Designing a nanobody against a putative Se/S carrier protein-like domain from Clostridium

The target is a putative Se/S carrier protein-like domain-containing protein from Clostridium, possibly just one domain of it: MISVQYYIVTFINTHEAIKAESEAKKVDMKFNVIPTPTQISKSCGISLKVDEENMPKIYELIEADKIVYKNIYYKNENNEIEVIK

The starting binder is a 124-residue nanobody: QVQLVESGGGLVQTGDSLRLSCAASGRTFDLFEMGWFRQAPGKERELVAAIMWSDGSTYYADFAKGRFTISRDNAKNMLYLRMSSLKPEDTAVYYCAAVQLLPYGDGYSLAIYWGQGTQVTVSS

Computed backbone of the complex, before any changes:
């Protein structure tokens, strides 16, 4: 079932995005890669799409210094995007 | 599905300029991004510069700003890195990389292709 509500994790550059995808795979969390939505200011066109239930794993990876993100956004059911961090 | 071949590396002196080339072949029409990375002995691989394949927008690492220029020739499927004011700390193997987004689930996964690398050595 496709979730219409999800988080978007953005990155400063491609290296950080590649590293983040690799780390997320290592912990076997559910996520997808997406093109960064055009509403979001960008230095990198690659983002991670993450359901709410998997966001704790993202925060664990950030706290462990395994991934470095630029911002985290939330996309609600009305297709509105809000910055969270 | 994409093959990358770098060329243009070599031994140069501090202050010299050098242009690296990367020939891309295979399924190249839907590339998302290309870039240059480098790795010095005993160090982690690091991004040098990247260019979005569709619109040509660029990103540079701080050490590259003002000294290096990434560019492309879409008709020839070539990626370039012009390096100027070279320093001994620029000594590294330089890799061309290409990124595709492959459909996966309700989004994508990354497909990342690497060349074999080309050595750049900058003597003092």
């Amino acid at each position: 079932m496709i979730s219409v509500q999800y988080y978007i994790v953005t990155f400063i550059n491609t290296h950080e995005a590649i590293k983040a995808e690799s780390e997320a795979k290592k912990v076997d969390m559910k996520f997808n890669v997406i093109p960064t939505p055009t509403q979001i200011s960008k230095s990198c066109g690659i983002s991670l799409k993450v359901d709410e239930e998997n966001m704790p794993k993202i925060y664990e990876l950030i706290e462990a210094d395994k991934i470095v993100y630029k911002n985290i956004y939330y996309k609600n059911e009305n297709n509105e995007i809000e910055v969270i961090k | 599905q994409v093959q990358l071949v770098e060329s243009g590396g070599g031994l140069v002196q501090t202050g010299d300029s050098l242009r690296l080339s990367c020939a891309a072949s295979g399924r190249t029409f839907d590339l998302f991004e290309m870039g240059w990375f480098r790795q010095a002995p005993g160090k982690e691989r690091e991004l040098v510069a990247a260019i979005m394949w569709s619109d040509g927008s660029t990103y540079y690492a701080d050490f590259a700003k003002g000294r290096f220029t990434i560019s492309r020739d879409n008709a020839k499927n070539m990626l370039y890195l012009r390096m100027s004011s070279l320093k001994p700390e620029d000594t590294a193997v330089y890799y061309c990389a290409a990124v595709q987004l492959l459909p996966y689930g309700d989004g994508y996964s990354l497909a990342i292709y690497w060349g074999q690398g080309t050595q750049v050595t900058v003597s003092s």

Residues are numbered sequentially along each chain, not by an antibody scheme. All structures and effects here are model predictions, untested by experiment.

The nanobody's third binding loop, CDR3, makes much of the contact. Its Tyr108 forms a backbone-to-backbone hydrogen bond with Val33 on a target strand, while its Leu110 and Ile112 lie against the helix carrying target Ile18. In CDR1, Phe32 rests on target Gly45 and Ile46, and Glu33 hydrogen-bonds to target Thr14.

Each design is compared with the parent sequence, the best so far, and its substitutions are kept only if the prediction improves.

1. Valine in place of Tyr108: predicted binding deteriorates versus the parent sequence. The CDR3 tyrosine lies against target Val33 and Pro35, and with valine no reliable binding pose emerges. The shorter side chain probably cannot cover that hydrophobic patch.

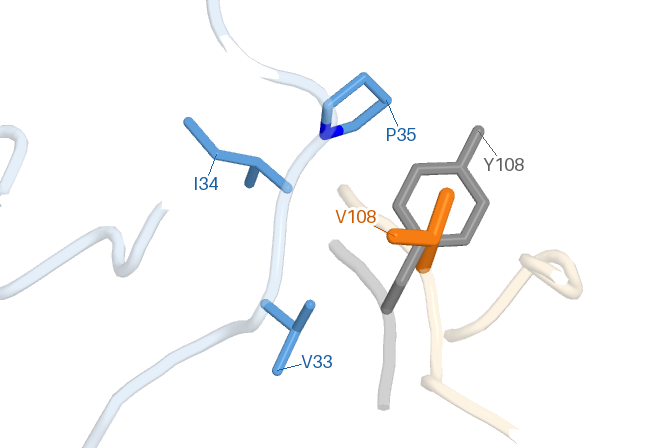
Valine in place of Tyr108 near target Val33 and Pro35, with the old side chain gray, the new one orange and target residues blue. The close-ups each come from a single predicted structure, whose polar contacts are dashed; the text counts only contacts that most of the models share.

2. The thing to know about leucine in place of Tyr59, isoleucine in place of Asp106 and leucine in place of Ile112 is that together they weaken the predicted interaction. The original residues contact target Asn13, Ile2 and Ile18, respectively. The new design has no dependable pose, and no single substitution can be blamed.

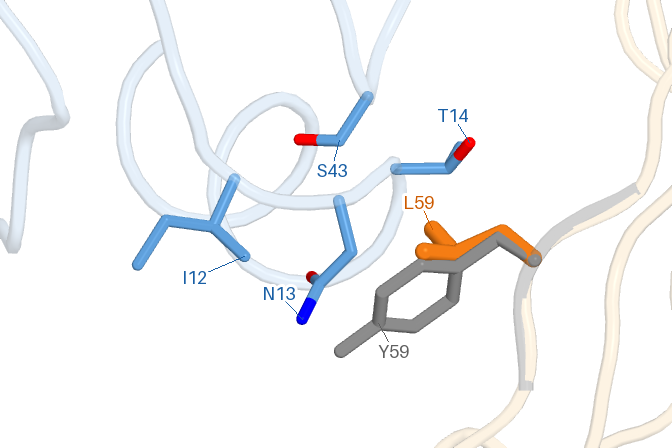
Leucine in place of Tyr59, overlaid on the parent pose near target Ile12 and Asn13.

3. There is reason to expect that histidine in place of Phe32, tyrosine in place of Gly107 and lysine in place of Ser109 make binding weaker. The pose becomes uncertain. A more polar ring replaces the one on target Gly45 and Ile46, and two small CDR3 residues grazing target Val33 become bulky; any of these could be responsible.

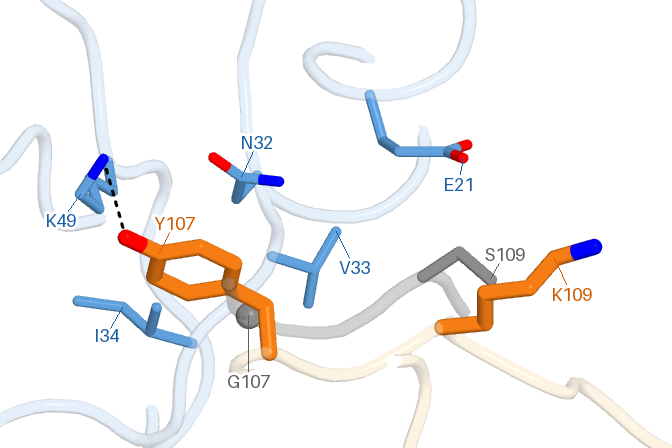
Tyrosine and lysine in place of Gly107 and Ser109, near target Glu21, Asn32 and Val33.

4. Leucine in place of Tyr59, alone: predicted binding holds steady. Both side chains rest on target Asn13, so this CDR2 position seems not to need a ring. Design 2 probably suffered from its other substitutions or their combination.

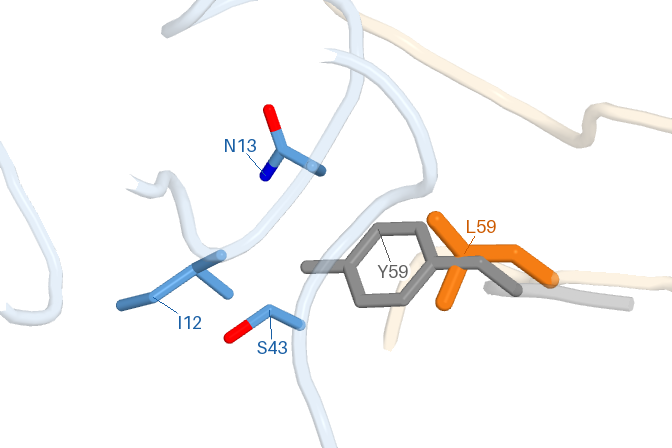
Leucine in place of Tyr59, near target Ile12 and Asn13.

5. The thing to know about serine in place of Ala50 is that it strengthens the modelled interaction. The CDR2 alanine has no lasting contact, whereas serine just brushes target Thr14. A small hydroxyl may suit that polar neighbor, though so light a touch explains little. Ser50 joins the parent sequence.

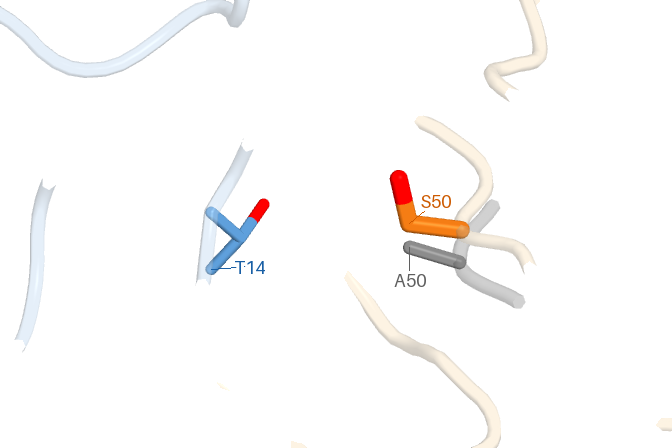
Serine in place of Ala50, near target Thr14.

6. There is reason to expect that tyrosine in place of Gly107 makes binding weaker. Glycine only skims target Asn32 and Val33, while the ring presses on target Asn32 and Lys49. However, binder Leu101 loses target Pro35, Tyr104 loses its backbone hydrogen bond to target Asn32, and Tyr108 stops packing against target Val33. The added bulk seems to displace the loop.

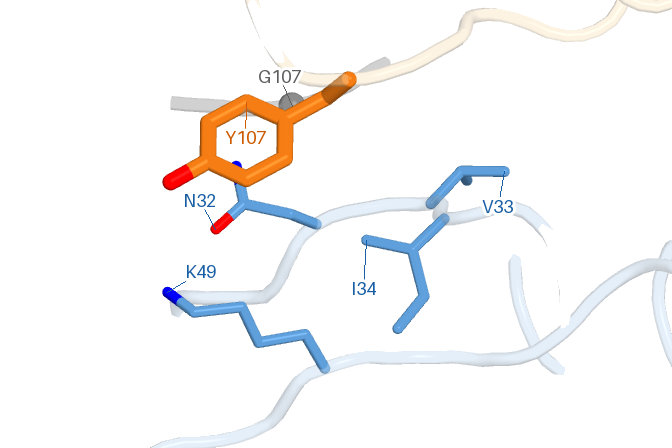
Tyrosine in place of Gly107, near target Asn32, Val33 and Lys49.

7. Asparagine in place of Met52: predicted binding is about the same. The CDR2 methionine only grazes target Gly45, and asparagine makes no consistent contact, so there is apparently little to lose.

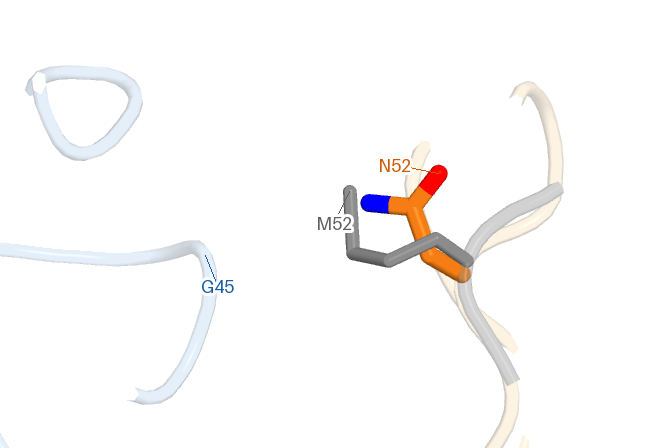
Asparagine in place of Met52, near target Gly45.

8. The thing to know about valine in place of Tyr108, now alongside Ser50, is that it greatly weakens the predicted interaction. Again no reliable pose emerges. Valine has the same backbone atoms for bonding to target Val33, so the loss likely traces to the missing side-chain packing there and on target Pro35.

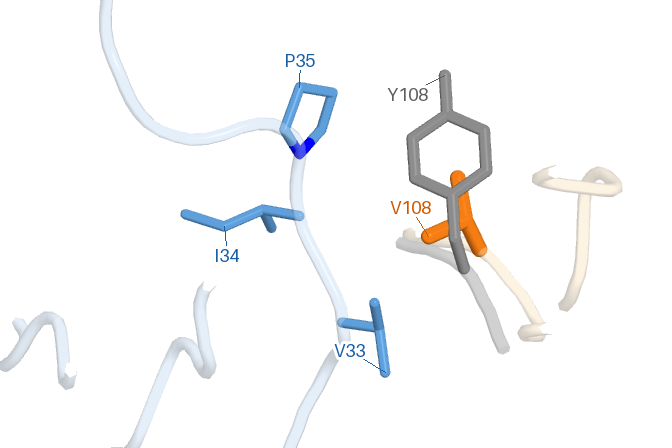
Valine in place of Tyr108, near target Val33, Ile34 and Pro35.

9. There is reason to expect that leucine in place of Gly107 makes binding much weaker. The model cannot place this design with confidence. As with tyrosine, there may be too little room beside target Asn32 and Val33, or the loop may need glycine's backbone freedom.

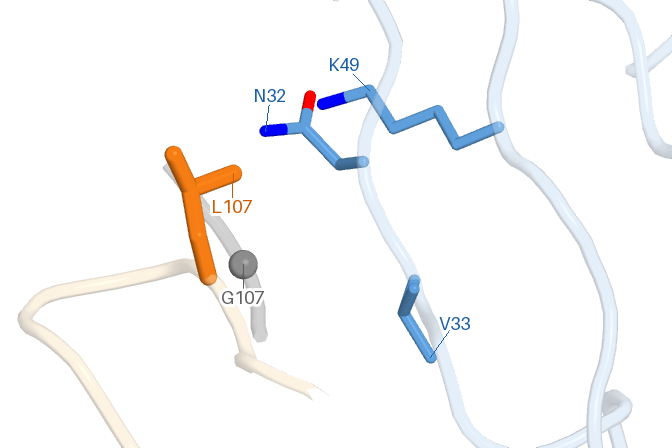
Leucine in place of Gly107, near target Asn32, Val33 and Lys49.

10. Serine in place of Phe29, glutamate in place of Tyr104 and lysine in place of Ser109: predicted binding deteriorates. Position 29 in CDR1 has no steady target contact either way. In CDR3, position 104 loses its backbone hydrogen bond to target Asn32, and position 109 its light touch on target Glu21 and Val33. Their separate effects are unresolved.

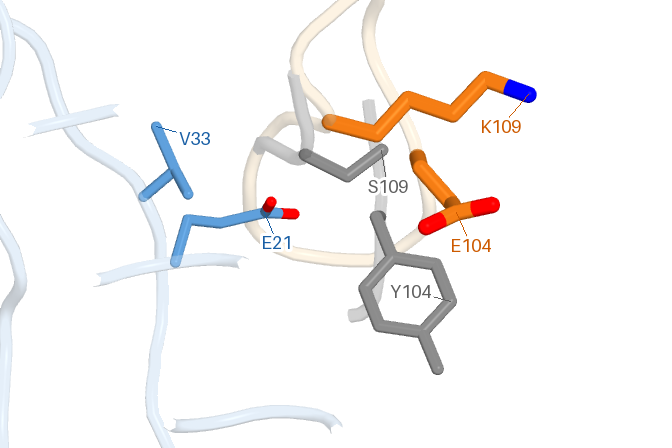
Glutamate and lysine in place of Tyr104 and Ser109, with target Glu21 and Val33.

11. The thing to know about isoleucine in place of Glu33, leucine in place of Asp106 and phenylalanine in place of Tyr108 is that together they sharply weaken the modelled interaction. No trustworthy pose remains. Isoleucine cannot make glutamate's hydrogen bond to target Thr14, leucine puts a nonpolar group near target Asn32 and Lys49, and phenylalanine lacks tyrosine's hydroxyl. Each is a possible cause.

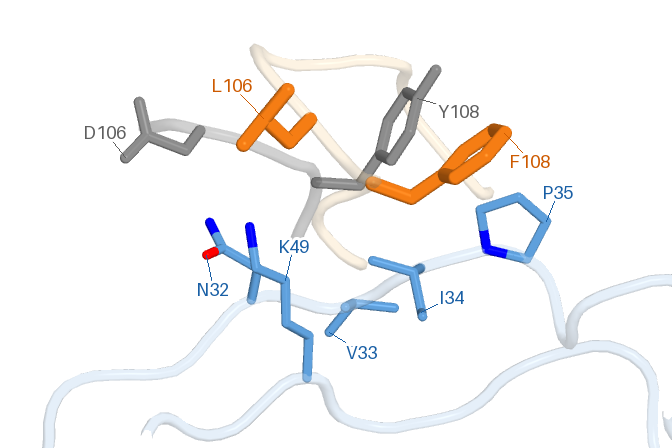
Phenylalanine and leucine in place of Tyr108 and Asp106, near target Asn32, Val33, Pro35 and Lys49.

12. There is reason to expect that phenylalanine in place of Asp106 makes binding weaker. In the current parent sequence, aspartate lightly touches target Asn32 and Lys49; the ring settles on target Ile2 instead. That hydrophobic contact seems a poor trade for a polar group near two polar partners.

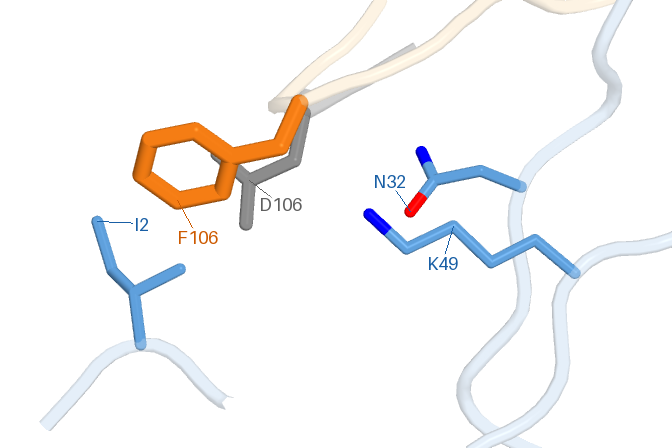
Phenylalanine in place of Asp106, near target Ile2, Asn32 and Lys49.

13. Isoleucine in place of Val99: predicted binding improves over the parent sequence. The CDR3 valine only just reaches target Thr14 and Ile46, whereas isoleucine sits firmly against Ile46. One extra carbon plausibly fills a hydrophobic gap. Ile99 is carried forward with Ser50.

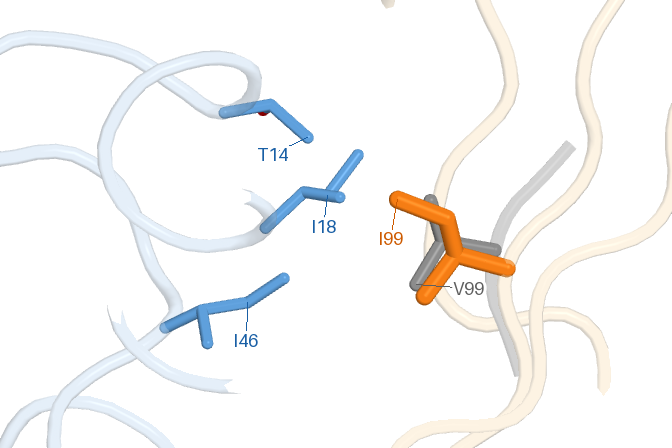
Isoleucine in place of Val99, near target Thr14, Ile18 and Ile46.

14. The thing to know about phenylalanine in place of Tyr59, serine in place of Gly107 and tyrosine in place of Leu110 is that together they greatly weaken the predicted interaction. Phe59 loses tyrosine's hydrogen bond to target Asn13, while Ser107 gains one to the backbone of target Val33 and Tyr110 gains one to target Glu21. However, binder positions 99 and 110 both leave target Ile46, Leu101 leaves target Pro35, and Tyr104 loses its bond to target Asn32. The new contacts apparently cannot repay this rearrangement.

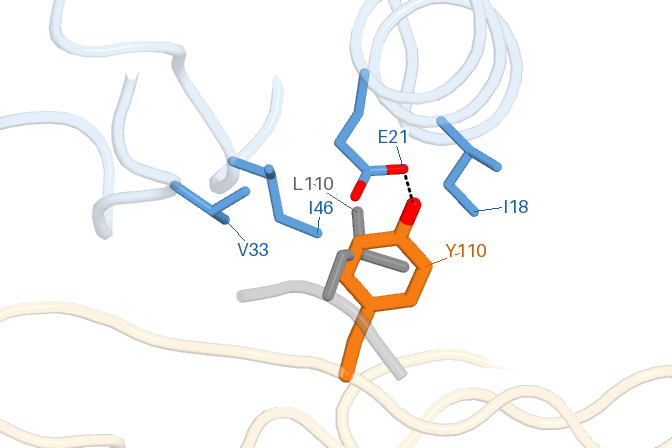
Tyrosine in place of Leu110, near target Ile18, Glu21 and Ile46.

15. There is reason to expect that alanine in place of Tyr59, threonine in place of Asp106 and valine in place of Ile112 make binding stronger. Ala59 gives up the contacts with target Ile12 and Asn13, and Val112 keeps the one with target Ile18. Where aspartate only brushes target Asn32 and Lys49, Thr106 hydrogen-bonds to both, through backbone and side chain. That is a plausible source of the gain, but threonine is not tested alone. All three join the parent sequence.

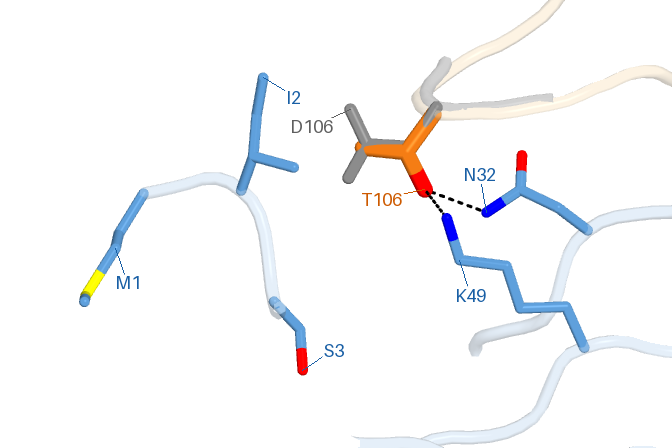
Threonine in place of Asp106, near target Ile2, Asn32 and Lys49.

16. Aspartate in place of Tyr104: predicted binding deteriorates. The CDR3 tyrosine now only skims target Phe31 and Asn32, and aspartate gains a backbone hydrogen bond to Asn32. These contacts do not explain the decline.

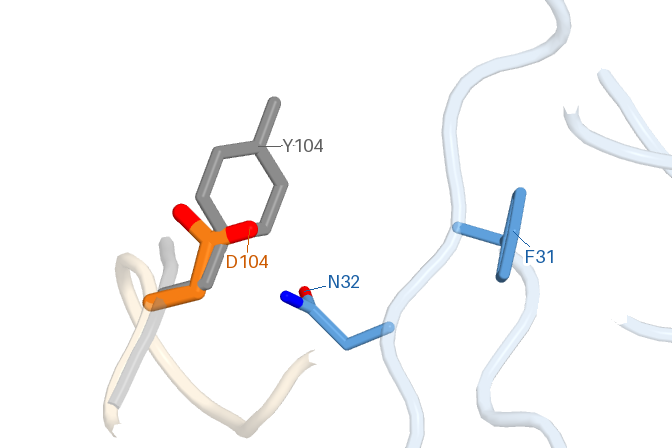
Aspartate in place of Tyr104, near target Phe31 and Asn32.

17. The thing to know about arginine in place of Leu110 is that it severely weakens the modelled interaction. Leucine nestles among target Ile18, Glu21, Val33 and Ile46; with arginine, no convincing pose is found. Despite the nearby glutamate, this mostly hydrophobic site probably cannot accommodate a long, charged side chain.

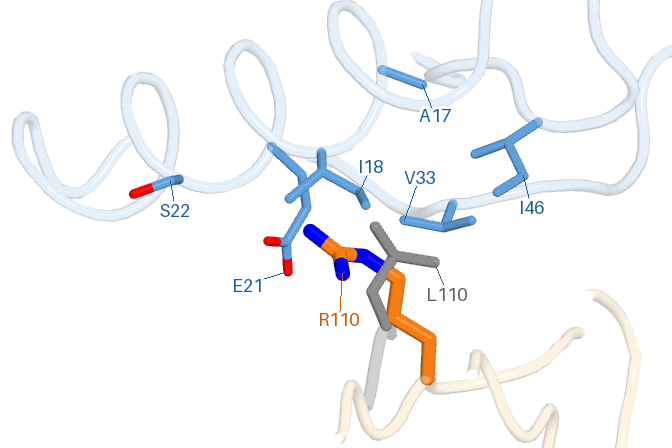
Arginine in place of Leu110, overlaid on the parent pose near target Ile18, Glu21, Val33 and Ile46.

18. There is reason to expect that threonine in place of Ser50, isoleucine in place of Tyr108 and threonine in place of Ser109 make binding much weaker. The pose is again uncertain. The serines only graze target Thr14 and Val33, respectively. Losing the ring on target Val33 and Pro35 fits the valine results, though the threonines may contribute.

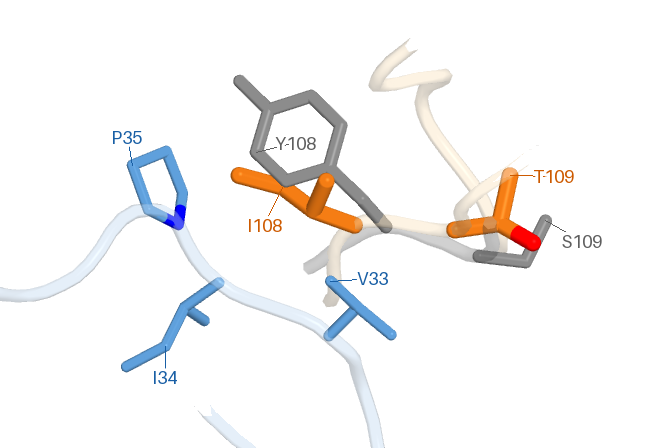
Isoleucine and threonine in place of Tyr108 and Ser109, overlaid on the parent pose near target Val33 and Pro35.

The best overall is design 15, which carries Ser50, Ala59, Ile99, Thr106 and Val112. It has a confidently modelled interface and is predicted to bind far better than the start: QVQLVESGGGLVQTGDSLRLSCAASGRTFDLFEMGWFRQAPGKERELVASIMWSDGSTAYADFAKGRFTISRDNAKNMLYLRMSSLKPEDTAVYYCAAIQLLPYGTGYSLAVYWGQGTQVTVSS

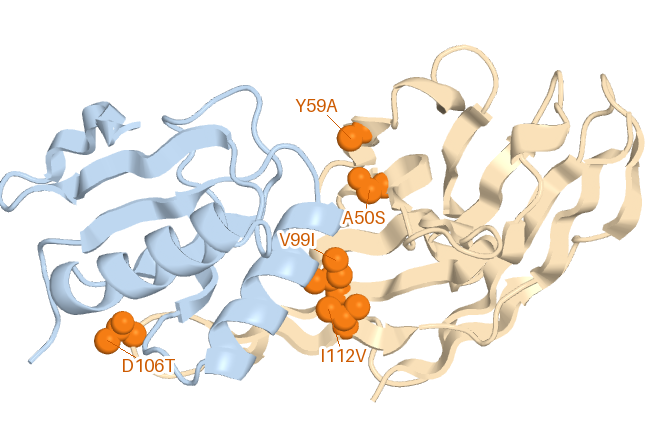
The final complex, with the target pale blue, the binder pale orange and side chains that differ from the start as orange spheres.

Against this target, the predictions favor a CDR3 that lies closely along the strand from Asn32 to Pro35. On the binder, that means tyrosine at 108 over target Val33 and Pro35, glycine at 107, and a small polar residue such as threonine at 106 facing target Asn32 and Lys49. Aliphatic side chains suit the patch around target Ile18 and Ile46: isoleucine at binder position 99, leucine at 110 and valine or isoleucine at 112.

The favored design also keeps Leu101 on target Pro35, Phe32 on target Pro35, Gly45 and Ile46, Glu33 bonded to target Thr14, and framework Phe37 and Leu47 on target His15 and Asn13, though none is tested alone. Serine is preferred at binder position 50, while 52 and 59 appear tolerant. The predictions argue against bulk at 107, a branched aliphatic residue at 108, a large hydrophobic one at 106, an acidic one at 104, arginine at 110, and new contacts that cost the loop its existing ones.